Biochemist: The target is Tlp, a small, acid-soluble spore protein from Bacillales, and the binder is an antibody Fv.

Target sequence: MTKHNQPKPDDRSDNVEKLQDNIQNTIENMEEAEASMETASEEQKQAIQQKNERRRESIKGMREEASDEAHDH

Starting heavy-chain (VH) and light-chain (VL) sequences: VH: QVQLRESGPGLVKPSQTLSLTCTVSGDYDPDEIYTWNWIRQRPGRGLEWIGYITFNGLTRYNPSLRSRIAISLETAKNQLSLRLSSVSAADTAIYYCARITIYFEGTLVIHLMEFWGQGTLVTVSS VL: DIQMTQSPSSLSASVGDRVTITCRASHNISNKLNWYQQKPGKAPKLLIYARSNLKSGVPSRFSGSGSRTDFTLTISSLQPEDFAAYYCQQVTSRSVTFGQGTRLEIK

The predicted pose of the binder on its target:
Amino acid sequence: MTKHNQPKPDDRSDNVEKLQDNIQNTIENMEEAEASMETASEEQKQAIQQKNERRRESIKGMREEASDEAHDH
Amino acid sequence: QVQLRESGPGLVKPSQTLSLTCTVSGDYDPDEIYTWNWIRQRPGRGLEWIGYITFNGLTRYNPSLRSRIAISLETAKNQLSLRLSSVSAADTAIYYCARITIYFEGTLVIHLMEFWGQGTLVTVSS
Amino acid sequence: DIQMTQSPSSLSASVGDRVTITCRASHNISNKLNWYQQKPGKAPKLLIYARSNLKSGVPSRFSGSGSRTDFTLTISSLQPEDFAAYYCQQVTSRSVTFGQGTRLEIK
């Protein structure tokens, strides 16, 4: 049975769900980081801001990719 | 602009399941991050959040109602659904659907619930 | 989990009055607070988001302030069309909670 060894042609639906789960998790991580800012040192605030900027860019890319993959189905 | 409209039976008998749909229409940016929400308002009471579903089907529910709620999304039909099981007179309310748009202002996460349906009254009575 | 306590539950005021409505969170919610107006028979309308940002099209007599757990909606000079119910809302990806509401009645 060689069919079980081949890549599945519709892995894209799994990828959309995984991307959207990652988006939600990343947003929640941004929110947790925001909550910690009030008690953070200036050094910690700068680190949080830089990380959340990277998270923001990552979310944008993942959202665009999820839209493209959803439309292909 | 996105538009929402609730529909369903106006009367439901006690112990049955309340089932509502929200039809989504109009133009919106497909790359936006959003959640689809159900809210209710019992007579003479305030607004009560029921739960949401994300565009990929992840749900979160109000803990006080969680055991009785099911929210689902039928993207091919542009429809959001609410099922609330084992209803009683306490579930008589106007039910709204609404969309939250999530966007970012610098490092801040902003949640806007600015698009609401007109609401639909559901009465639970024998 | 997070509770939002709004006060007063109702009030009467005259046109031209300054009105304040308060909202208290059971936990620090940072700036994750919105304010809504609801007129009889209508869906709620977003007024203020993220504590103090005025939604486009909302009159400048409305303002929001506060921090952490204590938040205030202010109407600087009450107009007849401001007769409505007002709700605060805590909102994050994890949860959404409304205050109990405040009915504002115009004398």

What is the site like?

Structural biologist: It is helical, with an acidic stretch at E28, E31, E32, E34 and E38, hydrophobic residues such as I27, M30 and I59, and the basic R56 and R63. Numbering runs sequentially along each chain, without an antibody scheme. All structures and binding effects here are model predictions, so experiments might disagree.

Biochemist: With the starting design as our reference, does heavy-chain F104E leave binding intact?

Structural biologist: No, it severely impairs predicted binding. This CDR-H3 phenylalanine rests against target M30, R56 and I59, whereas the variant has no reliable pose. Glutamate probably fails because it replaces a broad nonpolar ring with a charge that is costly to bury, even near an arginine.

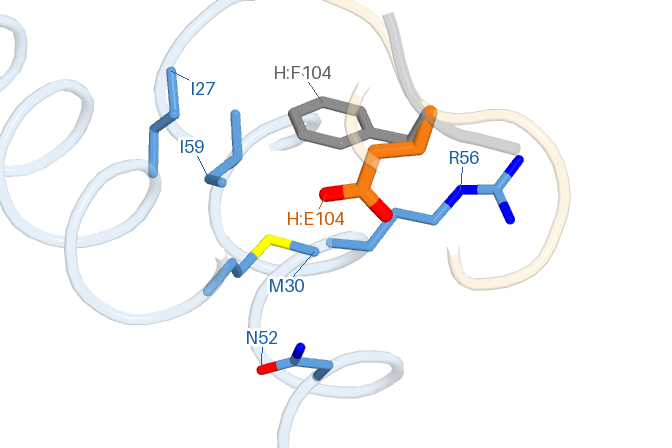
Heavy-chain F104E laid onto the earlier pose, with the old side chain gray, the new one orange, and target I27, M30, N52, R56 and I59 blue. Each close-up shows one of several predicted models, with close polar atoms joined by dashes; some don't hold up in repeat predictions, and the text doesn't count them.

Biochemist: Does the light-chain S30L variant outperform the reference?

Structural biologist: Yes, it is predicted to bind better and becomes the reference. The CDR-L1 serine has no lasting contact, but leucine reaches target E34, A35 and E38, although light-chain R68 stops leaning on E38. Glutamates have nonpolar stems, which together with the alanine plausibly give leucine a surface to cover.

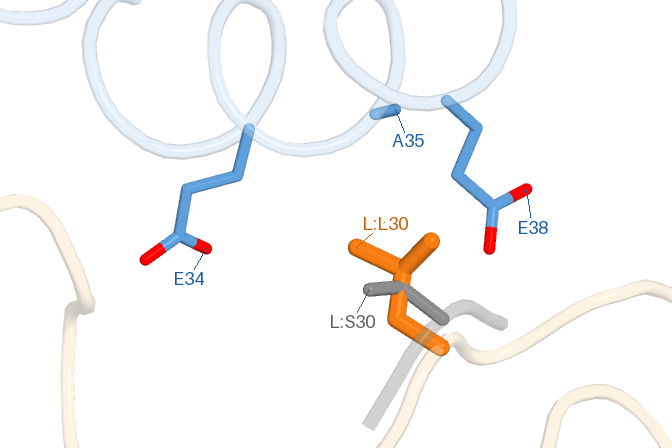
Light-chain S30L beside target E34, A35 and E38.

Biochemist: Is combining heavy-chain F55W and F104D with light-chain L30Y and S93P favourable?

Structural biologist: No, it is predicted to be very unfavourable. In the reference, heavy-chain F55 touches target R63, heavy-chain F104 and light-chain L30 cover their patches, and light-chain S93 hydrogen-bonds to target E31. The variant cannot be placed with confidence. Aspartate at 104 echoes the earlier glutamate, and proline lacks serine's hydrogen-bond donors, but no swap can be blamed alone.

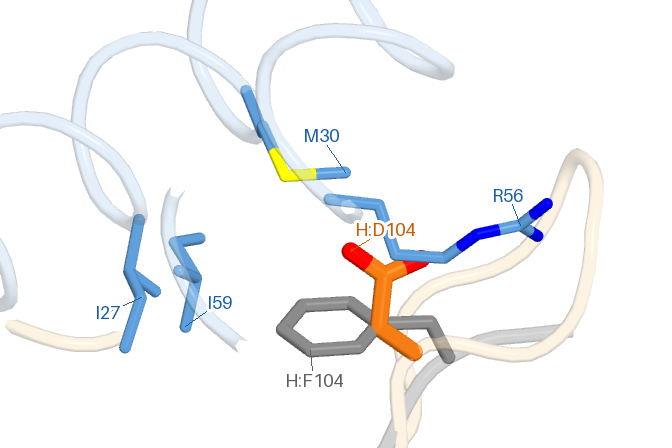
Heavy-chain F104D laid onto the earlier pose, near target I27, M30, R56 and I59.

Biochemist: Does heavy-chain T107S make the binder stickier?

Structural biologist: Yes, stickier in the prediction, so this is the new reference. The CDR-H3 threonine lies against target Q49 and N52. Serine keeps the Q49 contact and adds backbone hydrogen bonds with N52 and E53, while heavy-chain V109 gains contact with target I27. Shedding a methyl group may let the loop settle closer.

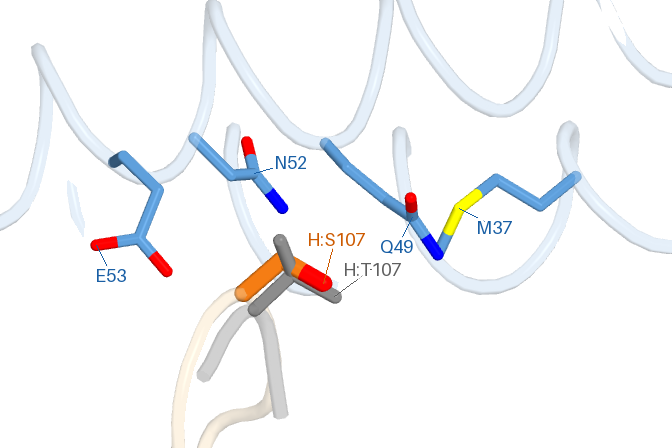
Heavy-chain T107S among target M37, Q49, N52 and E53.

Biochemist: Does heavy-chain S107V leave binding intact?

Structural biologist: No, modelled binding weakens. Valine touches target N52 and retains that backbone hydrogen bond, but the Q49 and E53 contacts go, as does the contact of heavy-chain V109 with I27. Valine is branched like threonine, which suggests that the extra bulk is unwelcome.

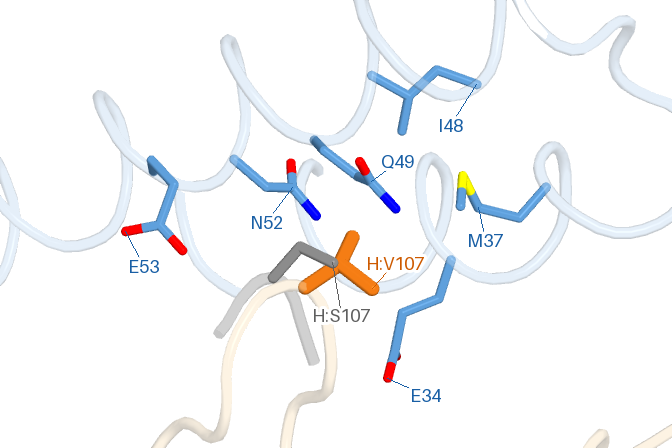
Heavy-chain S107V with target E34, M37, I48, Q49, N52 and E53.

Biochemist: Does a variant with heavy-chain G106R and light-chain N28Q, L30K and S93R outperform the reference?

Structural biologist: No, it is predicted to underperform badly. Heavy-chain 106 keeps its backbone bond to target R56. In the light chain, Q28 only grazes target E38, where asparagine made a hydrogen bond, and K30 retains just A35 from leucine's patch. R93 reaches target Q24 and I27 but holds E31 only through a backbone bond. Neighbouring contacts shift too, so the cause is unresolved, but adding positive charge is evidently not enough.

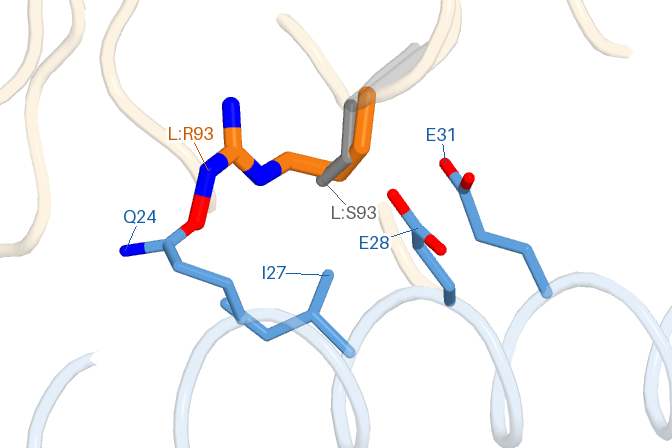
Light-chain S93R near target Q24, I27, E28 and E31.

Biochemist: Are heavy-chain Y52S, F55Q and S107T, together with light-chain L30Y, favourable?

Structural biologist: No, the computed effect is unfavourable. In heavy-chain CDR-H2, position 52 loses its hydrogen bond to target Q24, and Q55 merely brushes Q20, where phenylalanine met both Q20 and R63. Heavy-chain T107 gives up serine's backbone bonds, and light-chain Y30 keeps target A35 and E38 but loses E34. The threonine reverses an earlier gain, though any of these losses could contribute.

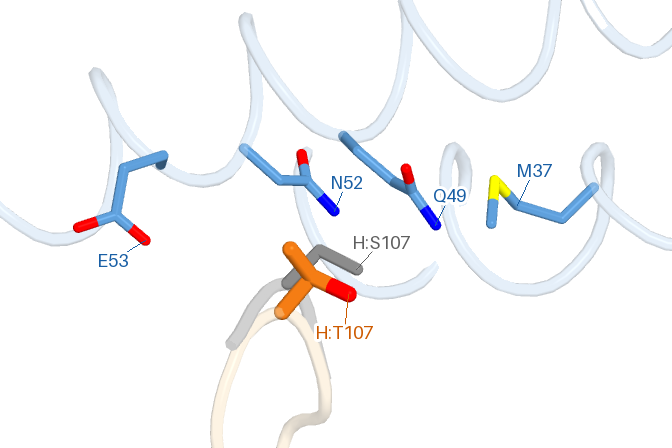
Heavy-chain S107T with target M37, Q49, N52 and E53.

Biochemist: Do heavy-chain D31G, I33L and L108R, plus light-chain T92S, make the binder stickier?

Structural biologist: Yes, it is expected to be stickier, and the whole set enters the reference. Heavy-chain R108 keeps leucine's contact with target E34 and adds a salt bridge. In CDR-H1, G31 trades aspartate's hydrogen bond to target S67 for a backbone bond to R63, and L33 moves from I59 to I23 while still touching R63. Light-chain 92 skims target E31 either way.

Elsewhere, heavy-chain F55 gains target Q24 and I27 and heavy-chain N56 hydrogen-bonds to D21, while heavy-chain P30, E32 and Y52 lose hydrogen bonds. The salt bridge may help, as may removing an acid that starts out near target E64, but the credit cannot be divided.

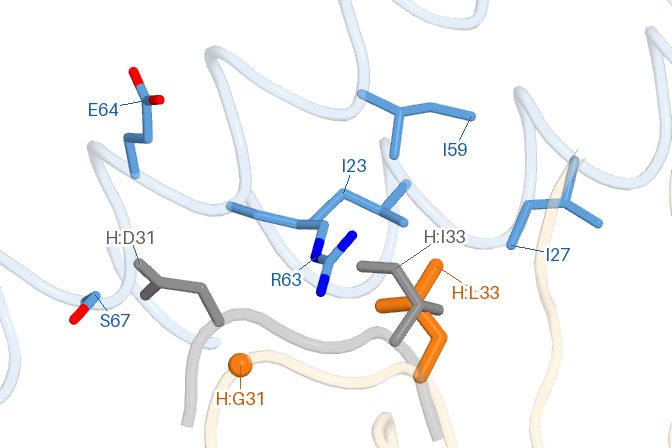
Heavy-chain I33L and D31G near target I23, I27, I59, R63, E64 and S67.

Biochemist: Do heavy-chain E32H, L33I and R108S, with light-chain K32Y, leave binding intact?

Structural biologist: No, predicted binding falls sharply. Heavy-chain 32 stays marginal at target R63, and I33 adds contact with I27. However, heavy-chain S108 and light-chain Y32 each replace a salt bridge to target E34 with a hydrogen bond, and heavy-chain F55 loses I23, Q24 and I27. Leaving E34 without those positive partners is a plausible cause, though it is not isolated.

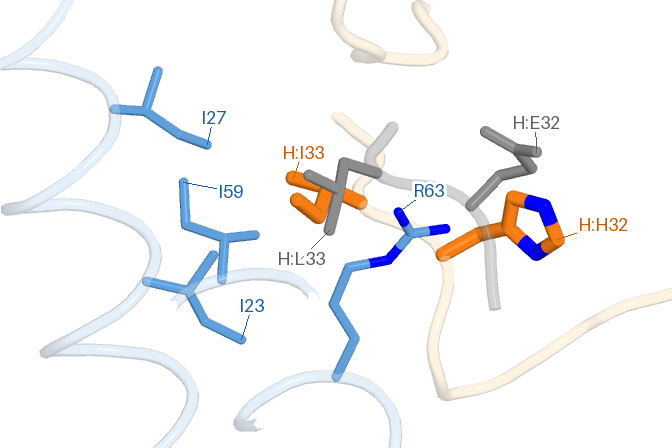
Heavy-chain L33I and E32H near target I23, I27, I59 and R63.

Biochemist: Does the heavy-chain T101S variant outperform the reference?

Structural biologist: No, they perform alike in the prediction, and the reference stays. Neither residue at this CDR-H3 position engages the target consistently, which probably explains the tolerance. Heavy-chain L33 loses contact with target I23 at no evident cost.

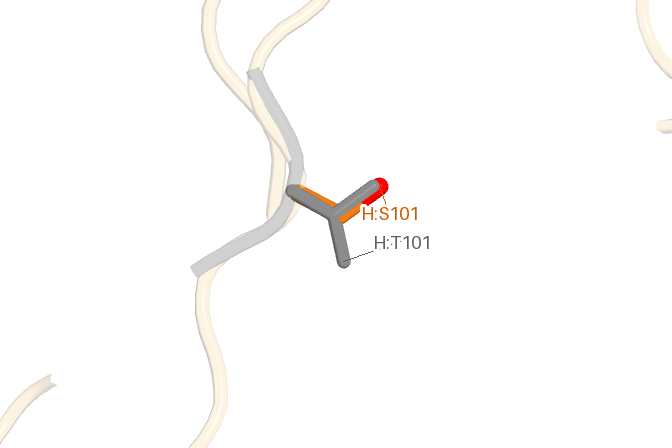
Heavy-chain T101S, with no target residue close enough to be drawn.

Biochemist: Is heavy-chain T35Y a favourable change?

Structural biologist: It is predicted to be neutral and is not kept. The CDR-H1 threonine has no stable contact, while tyrosine touches and hydrogen-bonds to target Q24. Heavy-chain L58 loses its own contact with Q24, so gain and loss may cancel.

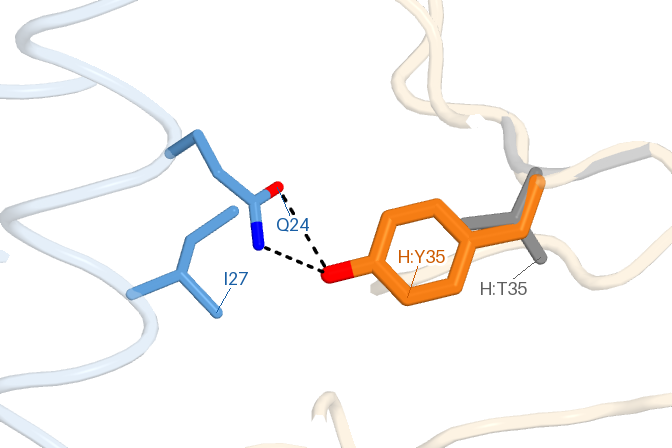
Heavy-chain T35Y beside target Q24 and I27.

Biochemist: Does light-chain R94Q make the binder stickier?

Structural biologist: No, it is modelled as about equally sticky, so arginine stays. Its salt bridge from CDR-L3 to target E32 disappears, and glutamine only brushes E28. That bridge seems to add little, perhaps because water competes well for the charges.

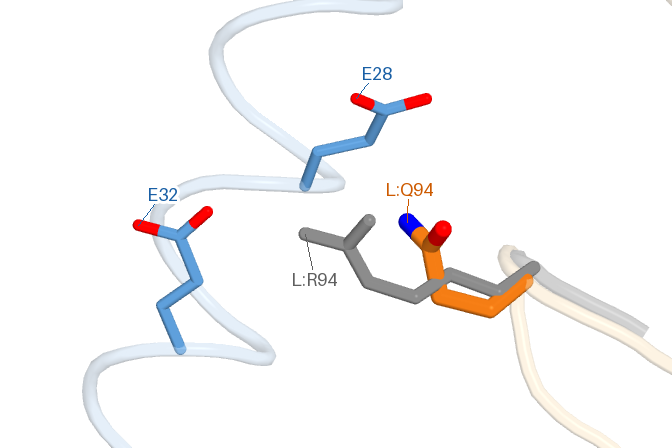
Light-chain R94Q near target E28 and E32.

Biochemist: Does heavy-chain S107N leave binding intact?

Structural biologist: No, it impairs predicted binding. Asparagine preserves serine's contact with target Q49 and backbone bond to N52, and also presses against N52, so the contacts do not explain the decline. With threonine and valine also trailing serine, small size seems to matter more than polarity.

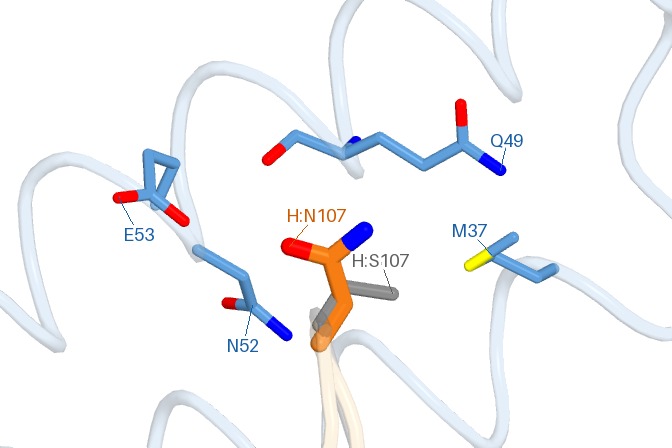
Heavy-chain S107N among target M37, Q49, N52 and E53.

Biochemist: Does a variant with heavy-chain G31I, F104Y and R108N and light-chain N28H outperform the reference?

Structural biologist: No, it is expected to underperform. In the heavy chain, I31 touches target A70 instead of bonding to R63, Y104 keeps M30, R56 and I59 but loses I27, and N108 touches E34 without a salt bridge. Light-chain H28 preserves the hydrogen bond to target E38. Any of the heavy-chain losses might matter.

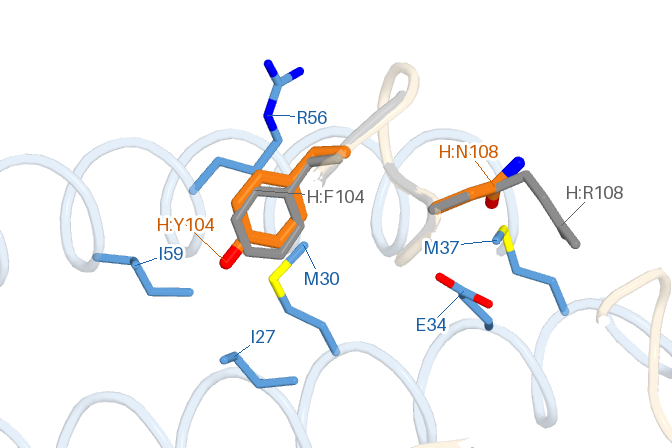
Heavy-chain F104Y and R108N with target I27, M30, E34, M37, R56 and I59.

Biochemist: Is heavy-chain N56K favourable?

Structural biologist: No, it is strongly unfavourable in the prediction. This CDR-H2 asparagine nestles against target Q20, D21 and Q24 and hydrogen-bonds to D21. Lysine forms a salt bridge with D21 but loses both glutamines, and neighbouring heavy-chain F55 loses target I23, Q24 and I27. The long side chain probably disturbs a close fit that is worth more than the charge pair.

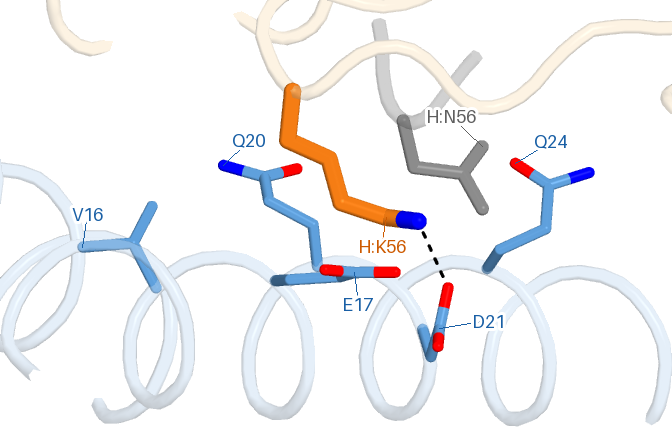
Heavy-chain N56K near target V16, E17, Q20, D21 and Q24.

Biochemist: Which design is best overall?

Structural biologist: The one carrying heavy-chain D31G, I33L, T107S and L108R with light-chain S30L and T92S. It is predicted to bind far better than the start, with a confidently modelled interface.

Final sequences: VH: QVQLRESGPGLVKPSQTLSLTCTVSGDYDPGELYTWNWIRQRPGRGLEWIGYITFNGLTRYNPSLRSRIAISLETAKNQLSLRLSSVSAADTAIYYCARITIYFEGSRVIHLMEFWGQGTLVTVSS VL: DIQMTQSPSSLSASVGDRVTITCRASHNILNKLNWYQQKPGKAPKLLIYARSNLKSGVPSRFSGSGSRTDFTLTISSLQPEDFAAYYCQQVSSRSVTFGQGTRLEIK

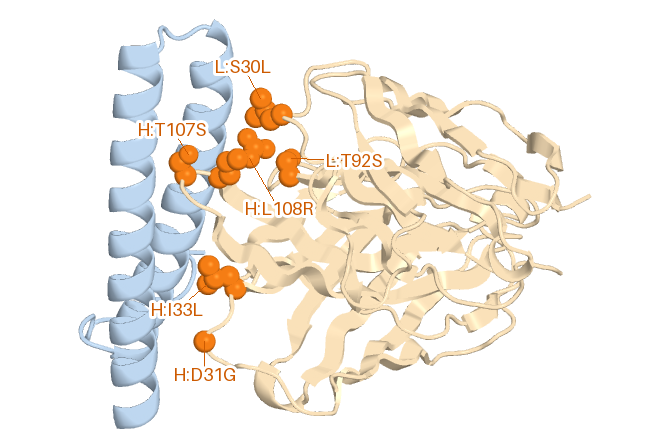
The final complex, with the target pale blue, the binder pale orange, and side chains that differ from the start as orange spheres.

Biochemist: So what does this target want from a binder?

Structural biologist: The predictions favour nonpolar cover on its helices: heavy-chain F104 over target I27, M30, R56 and I59, and light-chain L30 over E34, A35 and E38. They also favour compact polar residues, with heavy-chain S107 at target Q49 and N52, and heavy-chain N56 at D21. With support only from combined swaps, they favour heavy-chain F55 along target Q20 to I27, heavy-chain R108 and light-chain K32 paired with E34, and light-chain S93 bonded to E31.

They argue against an acid at heavy-chain 104, larger residues at 107 and lysine at 56, while heavy-chain 35 and 101 and light-chain 94 tolerate the swaps tried. Acidic as this site is, added positive charge is not predicted to make up for a poorer fit.